The target is a nitroreductase from an unclassified Chloroflexota bacterium, or possibly one domain of it: MVEKIKDTQPPRGLARLGWRAPIWFYRLGLGSLLGGRFVLLNHIGRKSGQPRQAVLEVIQHNQETGAYVVASGFGEKSDWYQNVIAHPEITLQVKKKRLTAYAERLELSQATEVMLDYNRHHPAALRTLAGILGYRTDGSETDVRFLAGVIPIVALKPRIL

The starting design is a 63-residue minibinder: DLKKKLKIFLKISKIGKEALEEAYKNGEITEDEAIFKQYQYDYFDSVAEKALKKVEDEEEEEQ

Computed backbone of the complex, before any changes:
Amino acid sequence: MVEKIKDTQPPRGLARLGWRAPIWFYRLGLGSLLGGRFVLLNHIGRKSGQPRQAVLEVIQHNQETGAYVVASGFGEKSDWYQNVIAHPEITLQVKKKRLTAYAERLELSQATEVMLDYNRHHPAALRTLAGILGYRTDGSETDVRFLAGVIPIVALKPRIL
Amino acid sequence: DLKKKLKIFLKISKIGKEALEEAYKNGEITEDEAIFKQYQYDYFDSVAEKALKKVEDEEEEEQ
Repeated sequence: MVEKIKDTQPPRGLARLGWRAPIWFYRLGLGSLLGGRFVLLNHIGRKSGQPRQAVLEVIQHNQETGAYVVASGFGEKSDWYQNVIAHPEITLQVKKKRLTAYAERLELSQATEVMLDYNRHHPAALRTLAGILGYRTDGSETDVRFLAGVIPIVALKPRIL
Repeated sequence: DLKKKLKIFLKISKIGKEALEEAYKNGEITEDEAIFKQYQYDYFDSVAEKALKKVEDEEEEEQ
């Protein structure tokens, strides 16, 4: 039986500063040190219209298209995911570059290929991602294909100006 | 300067790790959520600590 202990709430005050430490990494100008493993996403709150920020791990960088592929670890209910679906024109910071981009959820076949590749290169990270959504996995290809169907995988596609 | 920015980040990160531990102990987040967020802090801290050591080593060579 799954028991919900408490609704998740962000900390307030100084603890909120620390809770948001990854965003501050970019604001302090340190983003180059991460290479392409993370991006800072600037997105629009779908109800408030207010700018929001999230730091997302890049699970794949498509060298041909330039797209940064990210996963919604909290699923479809994730605020950043819902916000980029509602307002797909977003900006990214990768290293020190600021890019305009368009967010698009990958179809199942593309998401599956991304997740199989992610599992090959970062199997422990994949198991952690699955665990957030309540799935245990041994990392088998069958499990990875299932996860690709339940975890939203989003391509952040840079625009050419 | 870079050294100062790295030290500021590590202080902010320490506050965040303490808040994470408290949130987990109070049942405000699940174990898997805590592991996920801890992974992110650890990765960022590792990057900052390596960069800080490199800067400090370079300063010793110059002095």

The site is largely hydrophobic. The binder's first helix lies along a helical stretch of the target that includes W19, W24, F25 and L28. Its second helix covers target P22, L34, F38 and V55 and reaches R37, F74 and I132. All structures and binding effects here are computed rather than measured, and may be mistaken.

## Mutant 1: E33D/F44Y

In the binder's second helix, E33 rests against target F74, while F44 sits in a pocket of target P22, F25, Y26, L34, F38 and V55. The mutant is predicted to be a far worse binder than the starting design and is dropped. Y44 keeps those neighbours and hydrogen-bonds to target Y26, but D33 only grazes the target. Burying a hydroxyl may cost more than the bond repays, though the shortened acid could also contribute.

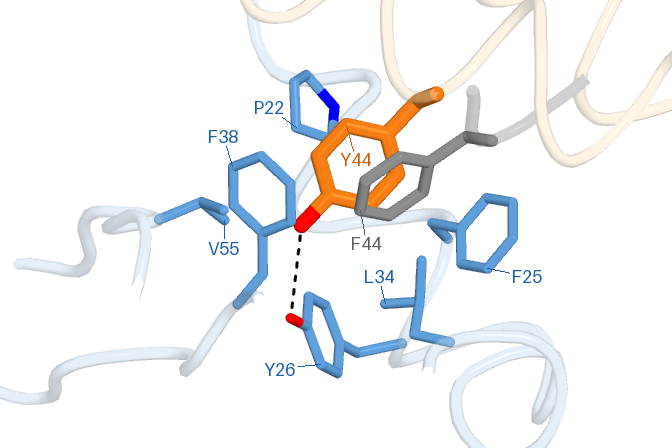
F44Y, with the old side chain gray, the new one orange, and target P22, F25, Y26, L34, F38 and V55 blue. Throughout, dashed lines are the polar contacts of just the one model drawn; the text counts only contacts that most of the models share.

## Mutant 2: F36I/F44D

Binder F36 touches target I132, two helical turns from the pocket-filling F44. Predicted affinity falls far below that of the starting design, which stays. The mutant cannot be placed reliably on the target, so there are no new contacts to read. A likely cause is the cost of stripping water from a charged aspartate to put it in a hydrophobic pocket.

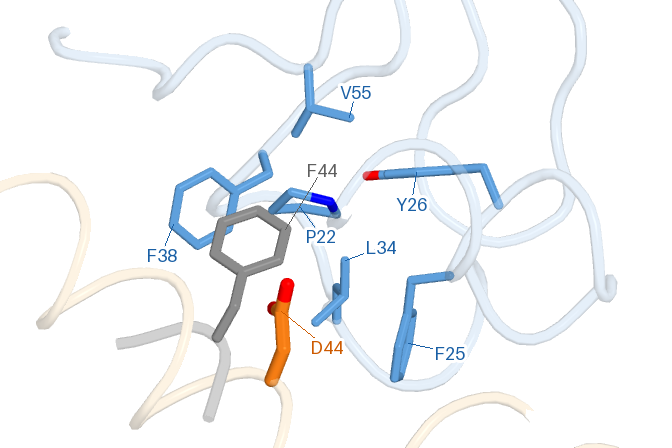
F44D amid target P22, F25, Y26, L34, F38 and V55.

## Mutant 3: I35L/F44L/V47W

Binder I35 has no lasting target contact, F44 fills the pocket, and V47 meets target L33 and L34. With these substitutions, the binder's hold is expected to loosen greatly, and none is kept. L44 misses target Y26, F38 and V55, W47 keeps valine's partners, and L35 brushes target T128. The whole binder also shifts, perhaps because of an underfilled pocket, the bulky tryptophan, or both.

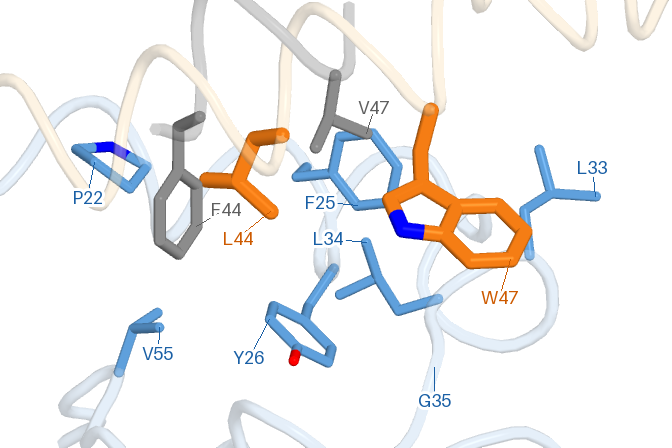
F44L/V47W near target P22, F25, Y26, L33, L34 and V55.

## Mutant 4: K5R/I15L/Y41A

In the first helix, K5 skims target L28 and L30, and I15 touches target G18. Binder Y41 lies against target A21 and hydrogen-bonds to the backbone of G18 and W19. On this prediction, the substitutions would make binding little different, so the starting design stays. A41 loses steady contact and L15 only grazes target L17, while R5 bonds to the backbone of target L28. Either the tyrosine's bonds are worth little, or gains along the first helix offset their loss.

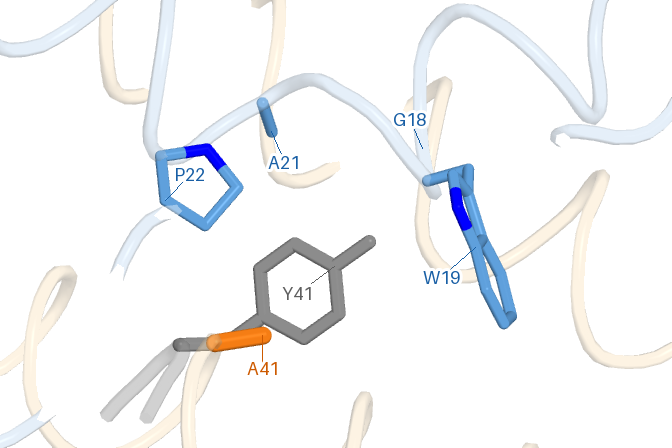
Y41A beside target G18, W19, A21 and P22.

## Mutant 5: F9Y/L20A/Y43M

Binder F9 contacts target A21 and F25, L20 contacts target W19, and Y43 covers target L34 and F38. Under these substitutions, the modelled interface becomes neither clearly stronger nor weaker, and they are set aside. Y9 keeps both partners, A20 nearly loses target W19, and M43 retains target F38. These positions appear more forgiving than the pocket.

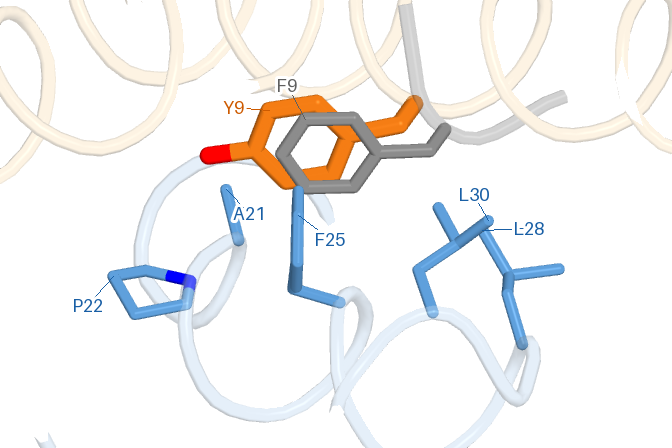
F9Y near target A21, P22, F25, L28 and L30.

## Mutant 6: A19M/Q40I

Binder A19 lightly touches target A15 and W19, and Q40 rests on target P22. The mutant is predicted to be about as good a binder as the starting design, which remains the best design so far. M19 reaches target L14, L17 and G18, and I40 adds target F38, while binder I15 loses target G18. More hydrophobic contact does not automatically improve a prediction.

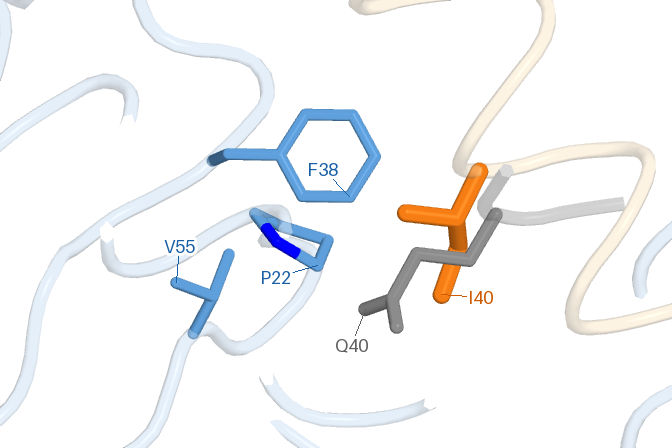
Q40I beside target P22, F38 and V55.

## Mutant 7: D32S/Y39R

In the second helix, D32 grazes target G131 and I132, and Y39 hydrogen-bonds to target R37. Predicted affinity increases, and this mutant becomes the best design so far. The binder shifts, with S32 settling against target G131 and R39 hydrogen-bonding to target T128 and the backbone of A124. A small neutral serine may approach this target helix more easily than aspartate, while arginine offers long-reaching hydrogen-bond donors. Their contributions cannot be separated here.

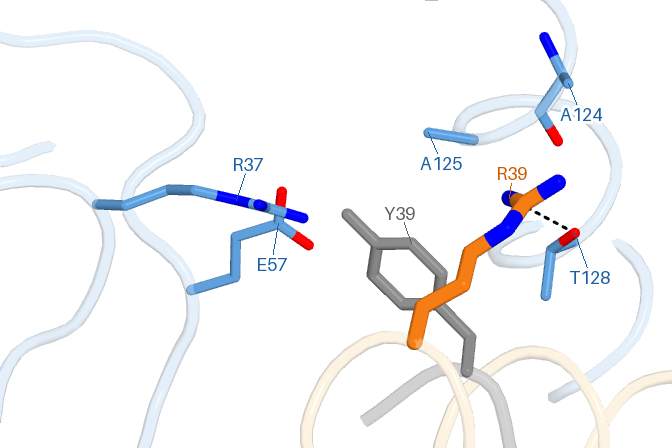
Y39R among target R37, E57, A124, A125 and T128.

## Mutant 8: A23L/F44L

In the shifted binder, A23 touches target A15, and F44 contacts target F25, Y26, L34, F38 and V55. With A23L/F44L present, the hold is predicted to loosen sharply, so the pair is dropped. L23 keeps alanine's partner, but L44 reaches only target P22, F25 and L34. As in mutant 3, leucine seems too short to replace the ring, despite being hydrophobic.

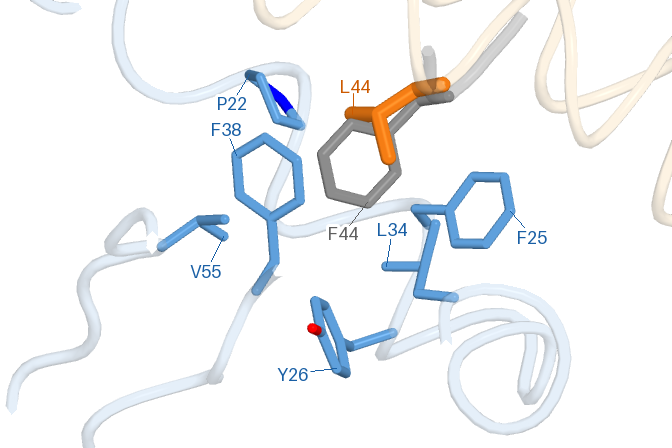
F44L amid target P22, F25, Y26, L34, F38 and V55.

## Mutant 9: S32D/F36E

Binder S32 sits against target G131, and F36 spans target W19, T128 and I132. On this prediction, the pair would make binding weaker, and it is not kept. D32 still meets target G131, but E36 loses target W19 and lies near the negatively charged E57. Binder R39 also loses its bond to target T128 and approaches the positively charged R37. Charge repulsion and lost aromatic contact are both plausible causes.

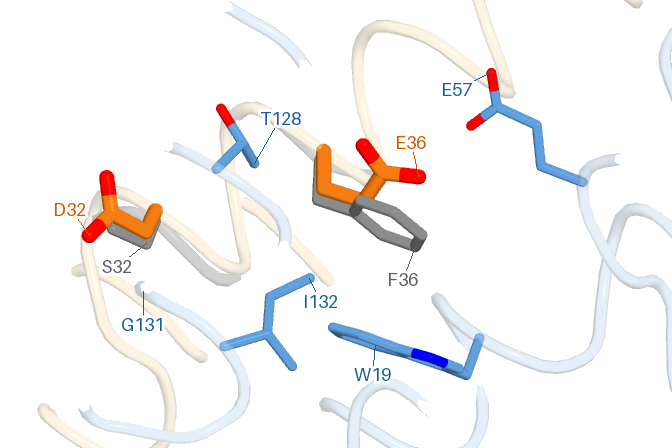
S32D/F36E near target W19, E57, T128, G131 and I132.

## Mutant 10: A19G/E33A

Binder A19 touches target L17, and E33 lies against target W19, F74 and I132. Under these substitutions, the computed interface stays about as strong, and the best design so far is unchanged. G19 only skims target L14, and A33 keeps just target W19. Glutamate's contacts may do little more than pay for holding a charge among hydrophobic neighbours.

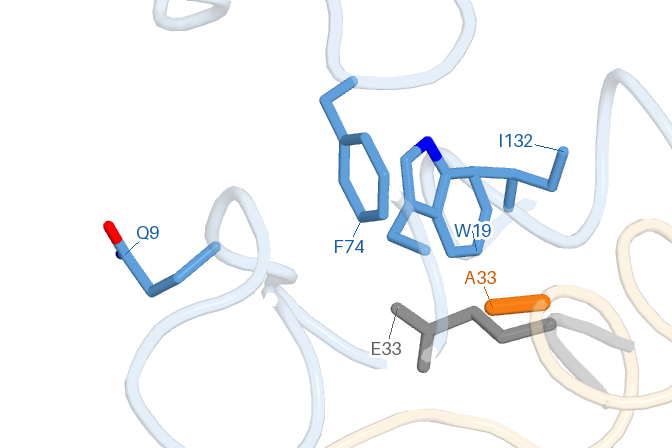
E33A beside target Q9, W19, F74 and I132.

## Mutant 11: E33Y/F36T/K37W

Binder E33, F36 and K37 all touch target W19, and K37 also hydrogen-bonds to its backbone. The mutant is predicted to be a worse binder than the best design so far and is discarded. Y33 keeps only target F74, T36 keeps only target I132, and W37 touches target W19 without the bond. Binder R39 gains a salt bridge to target E57 but nears target R37. A weaker grip around the target's tryptophan may explain the decline.

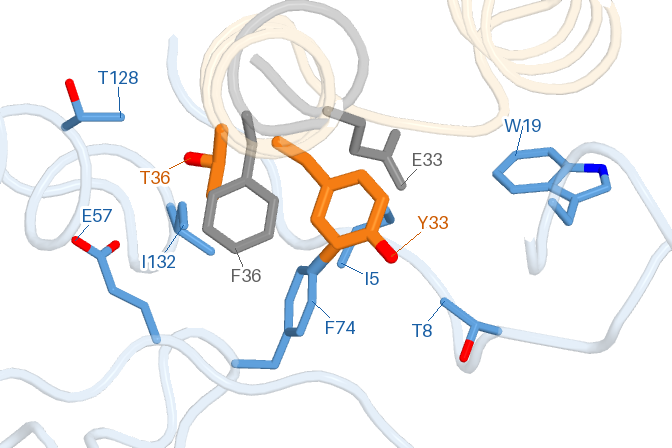
E33Y/F36T near target W19, E57, F74, T128 and I132.

## Mutant 12: E33D/F44I

Binder E33 contacts target W19, F74 and I132, while F44 occupies the pocket. Computed affinity drops steeply relative to the best design so far, which stays. D33 forms a salt bridge with target K6 but loses F74 and I132, and I44 misses target Y26, F38 and V55. The resemblance to the leucine mutants suggests an underfilled pocket again, although E33D may share the blame.

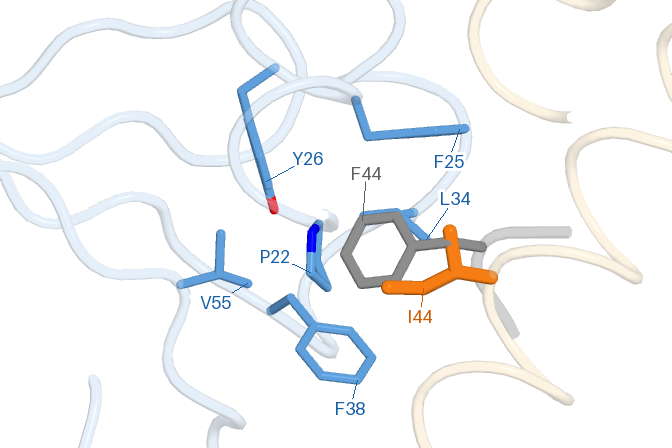
F44I amid target P22, F25, Y26, L34, F38 and V55.

## Mutant 13: K5R/E22I/E33Q

Binder K5 touches target L30, E22 touches target L14, and E33 meets target W19, F74 and I132. With these substitutions, the hold is predicted to tighten, and they join D32S/Y39R in the best design so far. R5 hydrogen-bonds to the backbone of target L28, and I22 rests on target L14. Q33 keeps glutamate's partners and adds a bond to the backbone of target I132.

Unlike a carboxylate, glutamine's amide can donate a hydrogen bond, and removing two acids from hydrophobic surroundings probably helps. No single substitution can be credited, however.

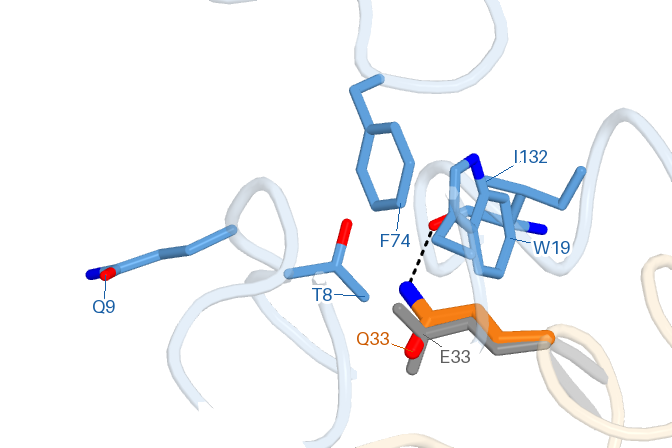
E33Q among target T8, Q9, W19, F74 and I132.

## Mutant 14: R5Y/I12L/Y41I

Binder R5 bonds to the backbone of target L28, and I12 touches target W24. Binder Y41 bonds to the backbone of target G18 and covers A21 and P22. On this prediction, the substitutions would leave binding much the same, and they are not adopted. Both bonds disappear, but the new side chains still lie against target L28, W24, A21 and P22. Hydrophobic contact may be enough here.

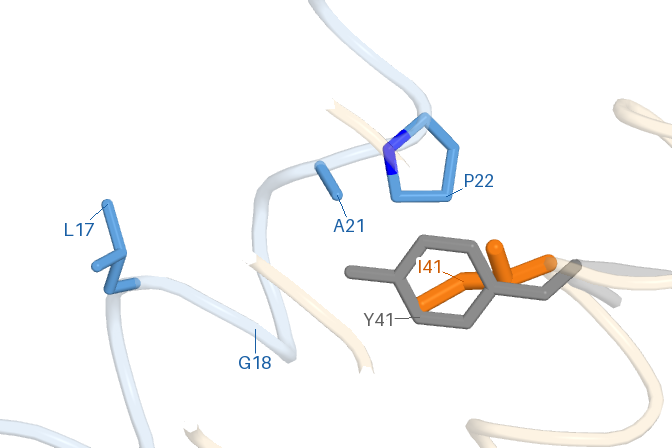
Y41I beside target L17, G18, A21 and P22.

## Mutant 15: E28D/R39S/Y43E

E28, in the binder's loop, grazes target R12, L14 and A15, and R39 bonds to target T128. Binder Y43 covers target L34, R37 and F38 and bonds to the backbone of G35. Under these substitutions, the modelled interface is about as strong as before, so none is kept. D28 and S39 make little contact, while E43 retains target F38 and forms a salt bridge with target R37. That pairing may offset the lost bonds.

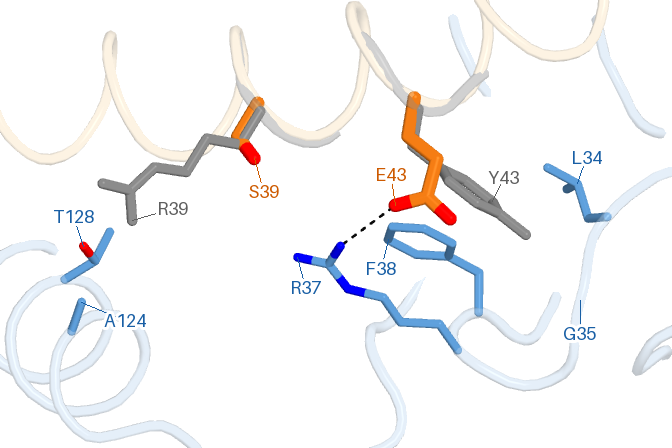
R39S/Y43E near target L34, G35, R37, F38, A124 and T128.

## Mutant 16: Q40R/V47R

These binder positions flank F44: Q40 touches target P22 and F38, and V47 touches target F25, L33 and L34. The mutant is predicted to be a far worse binder than the best design so far and is dropped. R40 bonds to the backbone of target V55 but loses P22, and R47 trades valine's hydrophobic contacts for a bond to the backbone of target L33. Those bonds probably cannot pay for two large, charged groups at the pocket's rim.

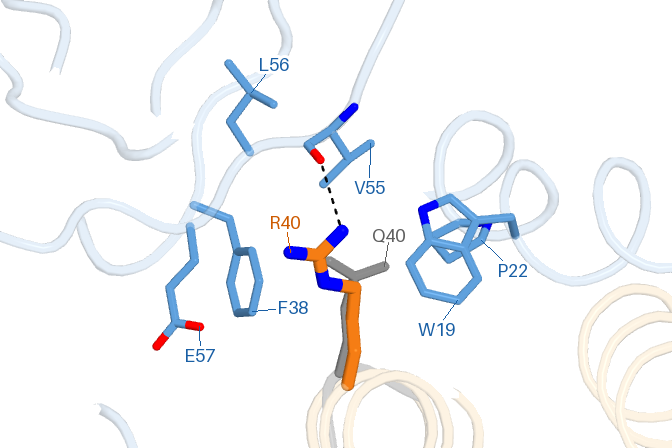
Q40R among target W19, P22, F38, V55 and E57.

## Mutant 17: R5M/A23G/S32Q

Binder R5 bonds to the backbone of target L28, A23 touches target A15, and S32 touches target G131. Predicted affinity roughly matches that of the best design so far, which stays. M5 lies against target L28 and L30, G23 makes only glancing contact, and Q32 keeps serine's partner. Binder E28 gains bonds to the backbone of target L14 and A15, perhaps balancing the losses.

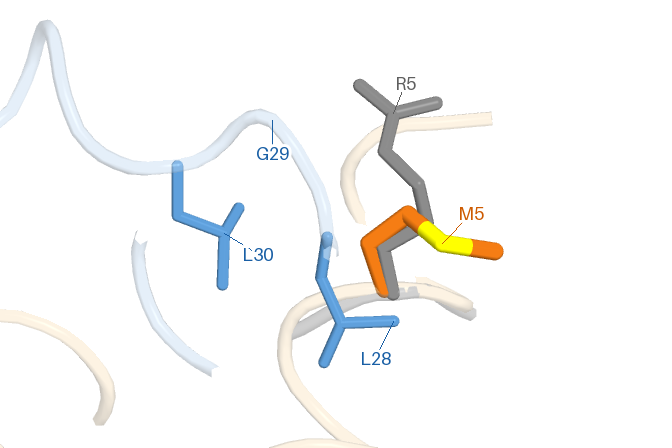
R5M beside target L28, G29 and L30.

## What the target wants

The best design overall is mutant 13, which carries K5R/E22I/D32S/E33Q/Y39R and is predicted to bind better than the starting design: DLKKRLKIFLKISKIGKEALEIAYKNGEITESQAIFKQRQYDYFDSVAEKALKKVEDEEEEEQ

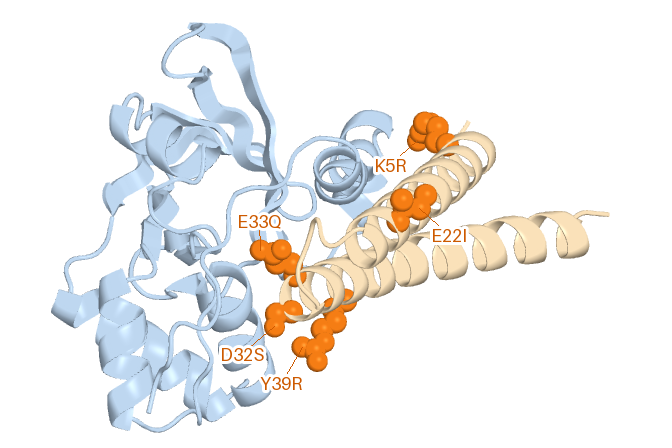
The final complex, with the target pale blue, the binder pale orange, and side chains that differ from the start as orange spheres.

Above all, the predictions favor phenylalanine at binder position 44, filling the pocket of target P22, F25, Y26, L34, F38 and V55. Every mutant with tyrosine, aspartate, leucine or isoleucine there fares far worse, although each carries other substitutions too. Beside it, they favor valine at 47 and an uncharged glutamine or isoleucine at 40.

Around target W19 and I132, they favor keeping binder F36 and K37, with neutral glutamine at 33. That glutamine arrives together with R5 and I22, just as S32 arrives with R39, so the support is for these combinations. Binder positions 5, 19, 39, 41 and 43 accept quite different side chains in the mutants tried.

The changes to avoid are replacing the ring at binder position 44, putting large or charged side chains at 40 and 47, bringing an acid at 36 near target E57, and thinning the contacts that positions 33, 36 and 37 together make with target W19. In these predictions, a new hydrogen bond or salt bridge does not make up for disturbing the hydrophobic centre of the interface.